User: The target is restriction endonuclease subunit R from Bacteroidia, possibly just one domain: MTAFEPLALPAYNPRLRKGEDHNEIFDPVRKKWVVLTPEEWVRQHVINTLIAYQDVPPGLIAIEKGFKFNTRTYRADIVIYNTKRKPVLIVECKAPDVKISQTVFEQIFRYNLVLKVPFLWVTNGNTNYVAEIDYLSKSSKFLDALPVFKIMDAY
The starting design is an 87-residue minibinder: EAEEIAEAFYRKYRKDYPKMTPEDKEDLVLFIFAFEFAPGGGEIAEILKRSFLERARRKGVEDPEAFFDEFMRILSDPEFLRELLEQ

Structure prediction before any mutation:
């Protein structure tokens, strides 16, 4: 089984298997095997980070969440909900060789037009930008670290 | 609100910039929403400003910086915003 390169995200032992024409990685949130691509490698590391290090309950993680805004349909990569059923974090995952540019920020802010979450995370597995949006003071800032679930659950 | 502002802004400037299309209103909504939360600058605001400038250039805006400054002035000043909405 061929593993991709290590990421700056915490390492773990993912469940891997060979499929017919591709390798697969187990997604513990969707509870199924998915095609292992460079972006999926990043996404599964993000999921593991959220569960193992930020204490996010797996049942509050939504993968590929679809929604509509005006005439367009959007699909957010990962959305975290808190125990009050409010969305609190959007994560946008890119393959490791994709530079995080303003286009990626446009993408995540576009999802946030609908979801209006306090936290955003953009990552290619090696470069990470975490932002907090304060709707009361109408401000935002980059954070040095992703908040733990207890902080997100307070929203 | 952001949609209403985007519509009004599009109506005001579409004749000066014929490459602007109704689909650009959705990009305007994005920028209105995002800049509401980054009004004083900072790293997030600079990222979004670069994106705005690149899009303005692609739409034929001759002085994207001046166009951005006008956009931000309208958003930050209640009187200019009211005049835009009442046109």
């Amino acid at each position: 089984m061929t593993a991709f390169e290590p990421l700056a995200l915490p390492a773990y032992n993912p469940r891997l298997r060979k499929g017919e024409d591709h390798n697969e990685i187990f997604d513990p949130v969707r509870k199924k095997w998915v095609v292992l691509t460079p972006e999926e490698w990043v996404r599964q590391h993000v999921i593991n980070t959220l569960i193992a290090y930020q204490d996010v309950p797996p049942g509050l993680i939504a993968i590929e969440k679809g929604f509509k805004f005006n005439t367009r349909t959007y699909r957010a990569d990962i959305v975290i909900y808190n125990t009050k059923r409010k969305p609190v974090l959007i994560v946008e995952c890119k393959a490791p060789d994709v530079k995080i540019s303003q286009t990626v920020f446009e993408q995540i802010f576009r999802y946030n037009l609908v979801l209006k979450v306090p936290f955003l995370w953009v990552t290619n597995g090696n470069t990470n930008y975490v932002a907090e949006i304060d709707y009361l003071s109408k401000s935002s800032k980059f954070l040095d670290a992703l908040p733990v679930f207890k902080i997100m659950d307070a929203y | 609100e952001a949609e209403e502002i985007a519509e009004a802004f599009y109506r005001k400037y579409r004749k000066d910039y014929p490459k602007m299309t109704p689909e650009d209103k959705e990009d305007l909504v994005l920028f209105i929403f995002a800049f509401e939360f980054a009004p004083g600058g900072g790293e997030i605001a600079e990222i979004l400003k670069r994106s705005f400038l690149e899009r303005a250039r692609r739409k034929g805006v001759e002085d994207p910086e001046a166009f951005f400054d006008e956009f931000m002035r309208i958003l930050s000043d209640p009187e200019f915003l009211r005049e835009l909405l009442e046109q």
How does it sit?

Model: Its second and third helices cover a hydrophobic patch around the target's Phe105, Phe109, Leu113 and Phe142. At the edges, binder Glu26, Asp27, Glu36 and Arg55 form salt bridges with target Arg72, Arg110, Lys138 and Glu106, respectively. All structures and binding effects here are computed, not measured.

User: Does the binder mutation Phe33Tyr improve binding?

Model: No, predicted binding stays about the same. Phe33 rests against the target's Asn112, Leu113 and Lys116. Tyrosine adds hydrogen bonds to Asn112 and Tyr135 but loses Lys116, perhaps an even trade. Phe33 stays.

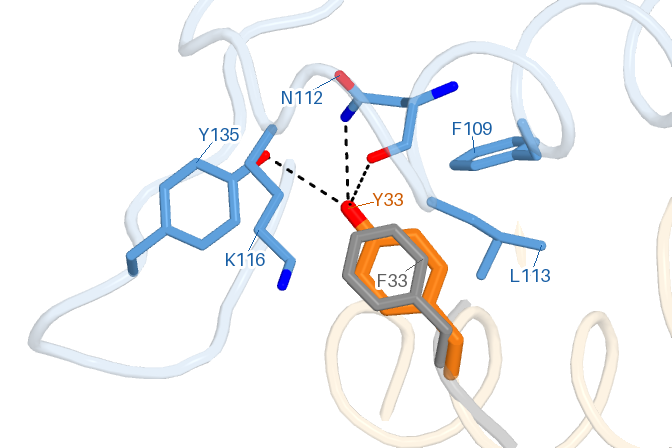
Phe33Tyr near target Asn112, Leu113 and Tyr135, with the old side chain gray, the new one orange and target residues blue. These views use one predicted model apiece and draw its polar contacts as dashes; only those that persist from model to model count as bonds in the text.

User: Is Ile47Val bad news for binding?

Model: Yes, predicted binding suffers. Ile47 nestles against the target's Gln102, Phe105 and Phe142. The valine design has no reliable pose, but losing a methyl group may leave this spot underfilled.

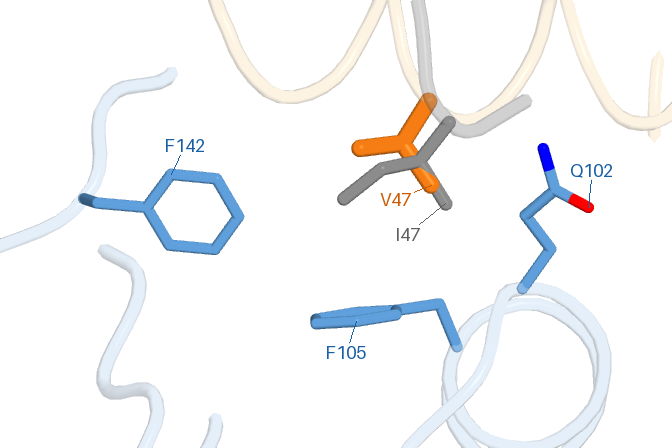
Ile47Val beside target Gln102, Phe105 and Phe142.

User: Would Glu26Met/Phe37Leu disrupt binding?

Model: Yes, binding is predicted to weaken, and the pose is uncertain. Methionine cannot keep Glu26's salt bridge to target Arg72, while leucine replaces a ring lying against target Ile133, Tyr135 and Lys138. Either could be responsible.

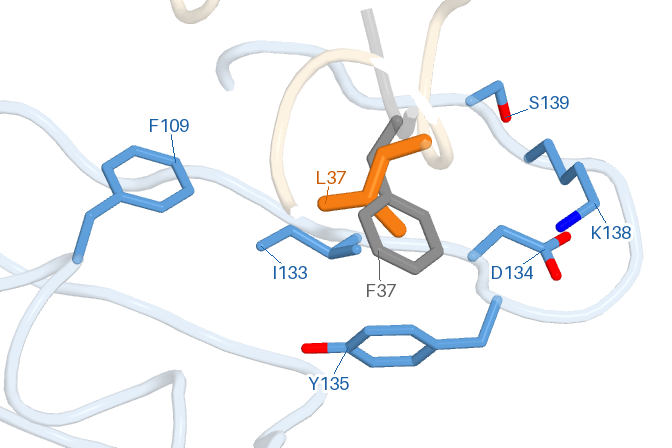
Phe37Leu near target Ile133, Tyr135 and Lys138.

User: Does Ile44Phe help or hurt?

Model: It hurts predicted binding. Ile44 tucks between the target's Phe109 and the strand from Ser140 to Phe142. No trustworthy pose emerges, but a rigid ring may be too bulky there.

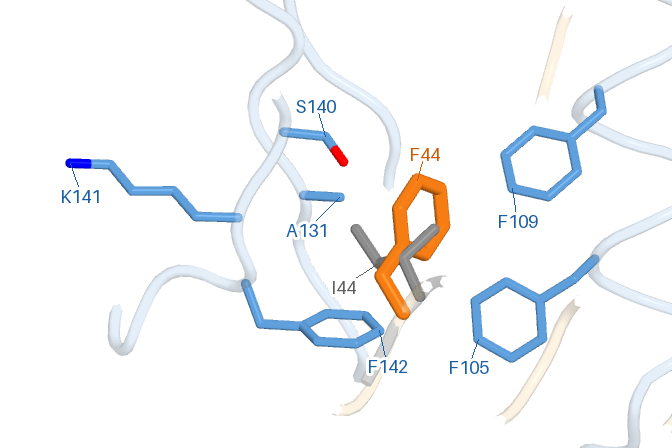
Ile44Phe among target Phe109, Ser140, Lys141 and Phe142.

User: Does Ile47Lys make it bind better?

Model: No, it is expected to bind worse, with no dependable placement. Burying a charge against the target's Phe105 and Phe142 is probably costly. As with valine, isoleucine's snug hydrophobic fit seems to be lost.

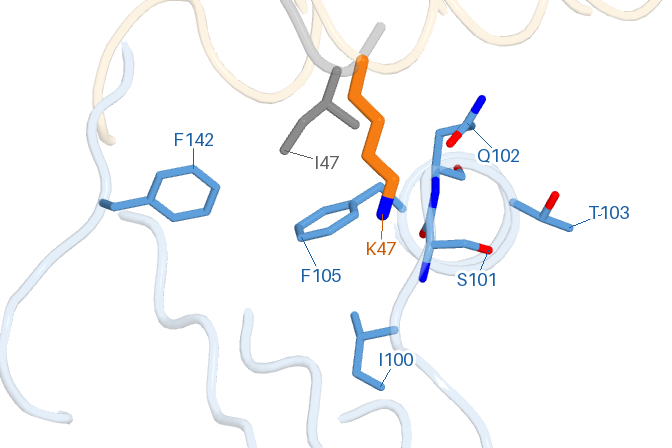
Ile47Lys, laid onto the earlier design's pose, near target Gln102, Phe105 and Phe142.

User: Is Ser51His/Glu54Phe a problem for binding?

Model: Yes, modelled binding suffers and the pose is unresolved. Ser51 sits against target Gln102 and hydrogen-bonds to Glu106, while Glu54 only grazes Gln102. Histidine might crowd serine's place, though the two effects can't be separated. The start remains the best design so far.

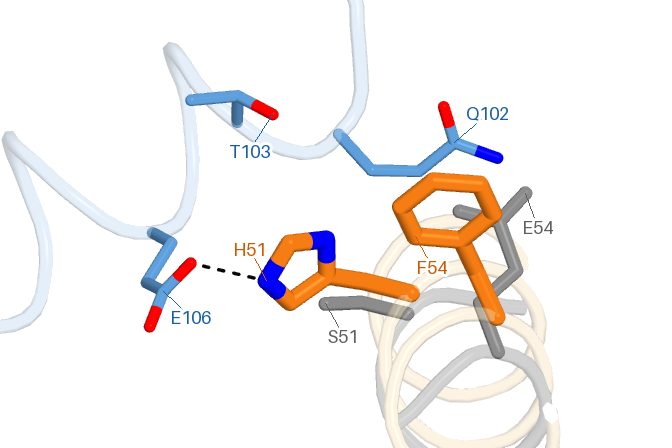
Ser51His/Glu54Phe near target Gln102, Thr103 and Glu106.

User: Would Leu30Tyr/Phe37Val disturb binding?

Model: No, it enhances predicted binding, and both mutations carry forward. Tyr30 keeps leucine's contacts with target Glu106, Phe109 and Arg110 and also reaches Leu113. Val37 gives up target Lys138 but retains Ile133, Tyr135 and the backbone hydrogen bonding to Ser140. Binder Phe33 and Ser51 lose some packing. The broader ring at 30 may cover the target helix better, but neither mutation can be credited alone.

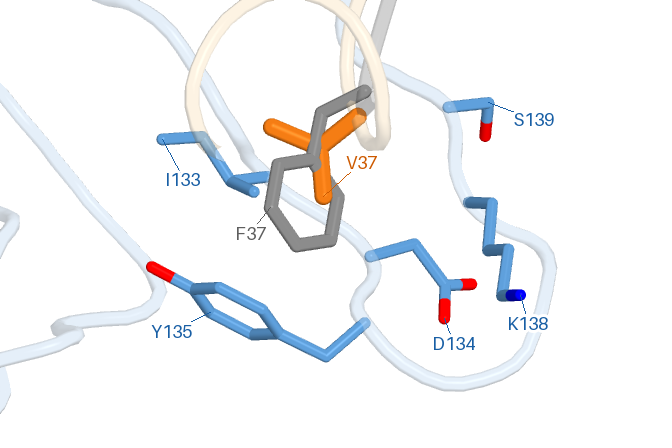
Phe37Val beside target Ile133, Tyr135 and Lys138.

User: Does Arg55His help or hurt?

Model: It helps in the prediction, giving a new best design so far. Arg55 pairs with target Glu106 but sits near the positive Arg110. Histidine, mostly neutral, touches and hydrogen-bonds to Glu106, likely without that repulsion. Binder Arg50 also gains contact with target Gln102.

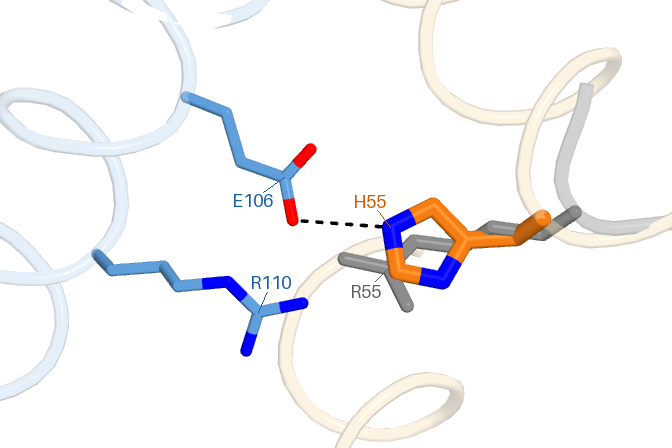
Arg55His beside target Glu106 and Arg110.

User: Does Ile44Thr strengthen binding?

Model: No, predicted binding is far worse, with no credible pose. Threonine is branched like isoleucine but smaller and polar, probably a poor match for the target's Phe109 and Phe142.

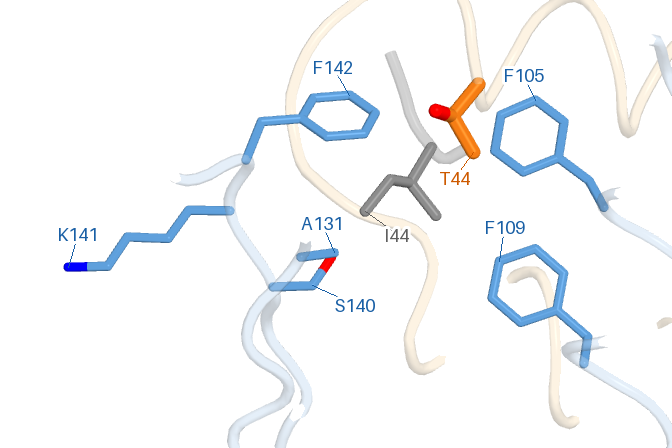
Ile44Thr among target Phe105, Phe109 and Phe142.

User: Is Ile44Ser/His55Tyr bad for binding?

Model: Yes, computed binding suffers badly, and the placement is unclear. Serine removes most of Ile44's hydrophobic bulk, and tyrosine may upset His55's hydrogen bond to target Glu106. The threonine result makes position 44 the likelier cause, without clearing Tyr55.

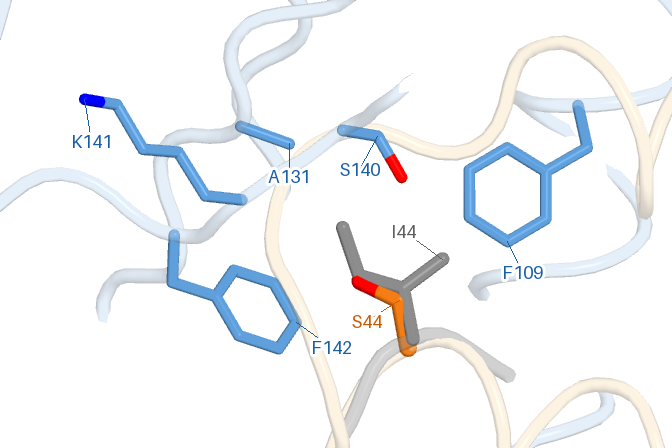
Ile44Ser, laid onto the earlier design's pose, near target Phe109 and Phe142.

User: Would Phe33Tyr disrupt binding now, with Tyr30, Val37 and His55 in place?

Model: No, this time it enhances predicted binding and is kept. The contacts don't explain why: Tyr33 holds only target Leu113, losing Asn112 and Lys116. A mutation's effect can evidently depend on the rest of the design.

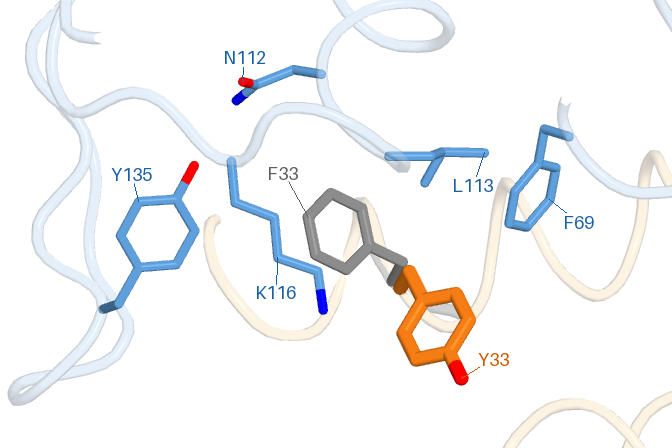
Phe33Tyr near target Asn112, Leu113 and Lys116.

User: Does Ala2Glu help or hurt?

Model: It helps predicted binding and joins the best design so far. Neither residue steadily touches the target from the binder's first helix. Elsewhere, Tyr33 gains packing with target Phe109 and hydrogen bonds to Asn112, while Tyr30 loses Leu113. The effect is presumably indirect; glutamate often stabilizes the start of a helix.

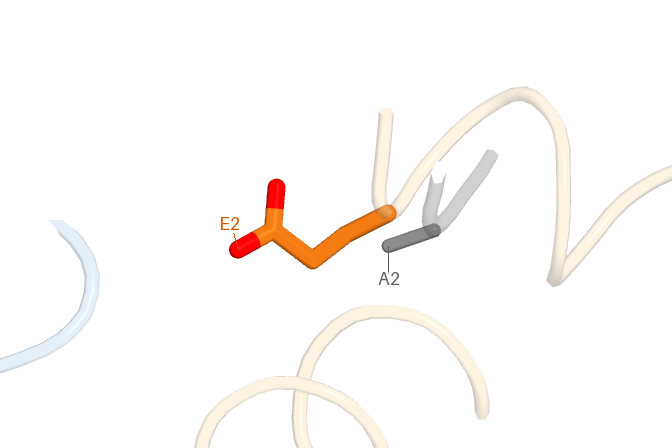
Ala2Glu, with no target residue close enough to draw.

User: Does Glu23Arg/Pro39Arg improve binding?

Model: No, it is predicted to bind worse. Binder Glu23 only skims target Arg72, and arginine puts like charges together there. In the binder's loop, Pro39 hardly meets target Lys138 and Ser139, whereas Arg39 lies against Lys138 and forms a backbone hydrogen bond with it. This design alone can't say which mutation costs more.

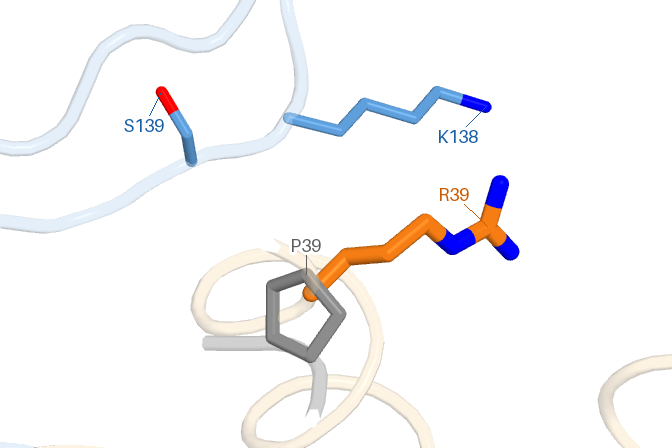
Pro39Arg beside target Lys138 and Ser139.

User: Is Pro39Arg alone bad news?

Model: Yes, predicted binding falls sharply. Arg39 makes the same contacts, now with its charge close to that of target Lys138. Repulsion, or the loss of proline's stiffness in the loop, may outweigh the added hydrogen bond.

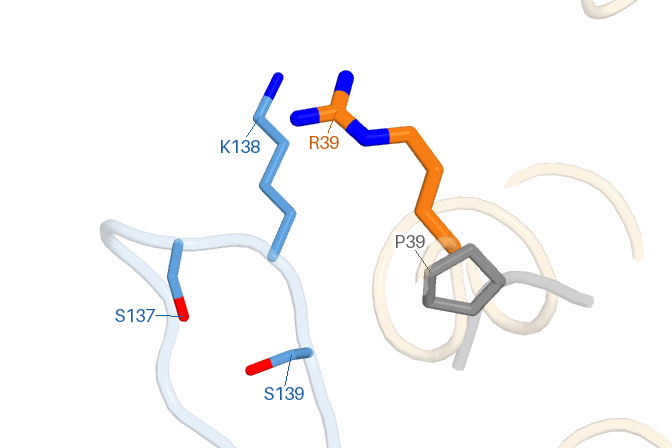
Pro39Arg near target Ser137, Lys138 and Ser139.

User: Would Glu23Arg alone disrupt binding?

Model: No, modelled binding looks undisturbed. Arg23 leans against target Arg72, and the packing may offset the repulsion. That points to Pro39Arg as the trouble in the pair. Neither is kept.

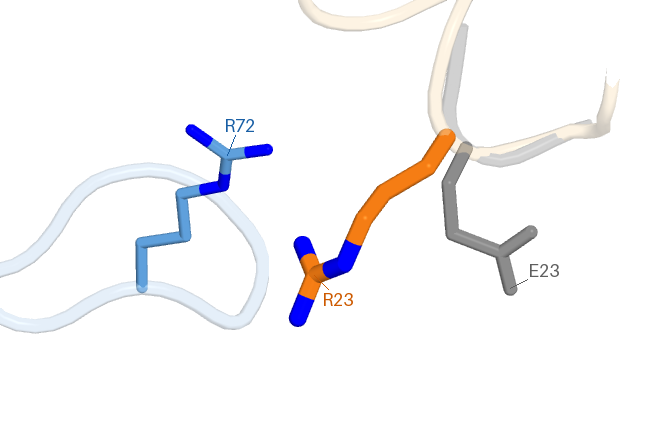
Glu23Arg beside target Arg72.

User: Does Glu3Thr/Val37Tyr help or hurt?

Model: It hurts predicted binding greatly. Thr3 loses only a faint contact with target Asn70. Tyr37 reaches target Lys138 but loses Phe109 and the backbone-to-backbone hydrogen bond with Ser140. Binder Ile47 also loses target Phe142, Arg50 loses Gln102, and His55 loses its hydrogen bond to Glu106. Tyrosine may be shifting the interface, though it isn't tested alone and the similarly bulky Phe37 fits in the starting design.

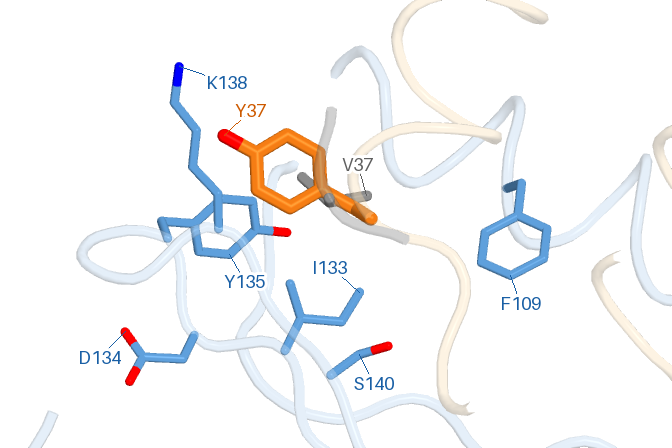
Val37Tyr near target Phe109, Tyr135, Lys138 and Ser140.

User: Which design is best overall?

Model: The one with Ala2Glu/Leu30Tyr/Phe33Tyr/Phe37Val/Arg55His, which has a confidently modelled interface and far better predicted binding than the start: EEEEIAEAFYRKYRKDYPKMTPEDKEDLVYFIYAFEVAPGGGEIAEILKRSFLEHARRKGVEDPEAFFDEFMRILSDPEFLRELLEQ

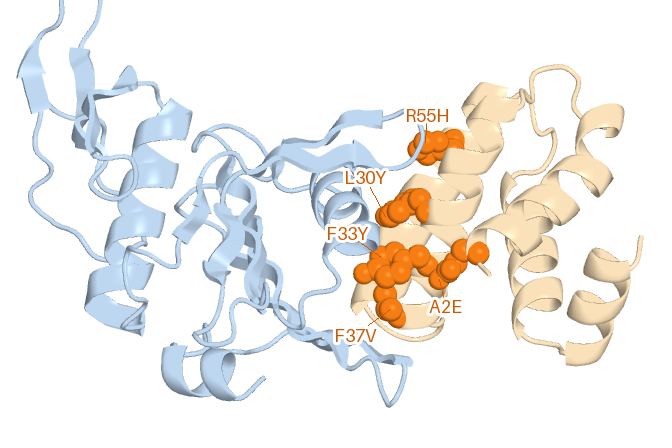
The final complex, with the target pale blue, the binder pale orange and the changed side chains as orange spheres.

User: So what does this target want from a binder?

Model: The predictions favor a closely fitted hydrophobic center, with binder Ile44, Ile47 and Leu48 covering the target's Phe105, Phe109 and Phe142. Beside it, they favor Tyr30 along the target helix together with a compact Val37, whose backbone bonds to target Ser140. In that setting, Tyr33 can pack against target Leu113 and hydrogen-bond to Asn112.

At the rim, the favored design keeps acidic Glu26, Asp27 and Glu36 opposite the target's Arg72, Arg110 and Lys138, and meets target Glu106 with a small Ser51 and a mostly neutral His55. Away from the interface, Glu2 is preferred to alanine.

The predictions argue against smaller, polar or aromatic replacements for Ile44, valine or lysine for Ile47, and arginine for Pro39. Leucine or tyrosine at 37 and histidine at 51 are also suspect, though each appears only alongside another mutation.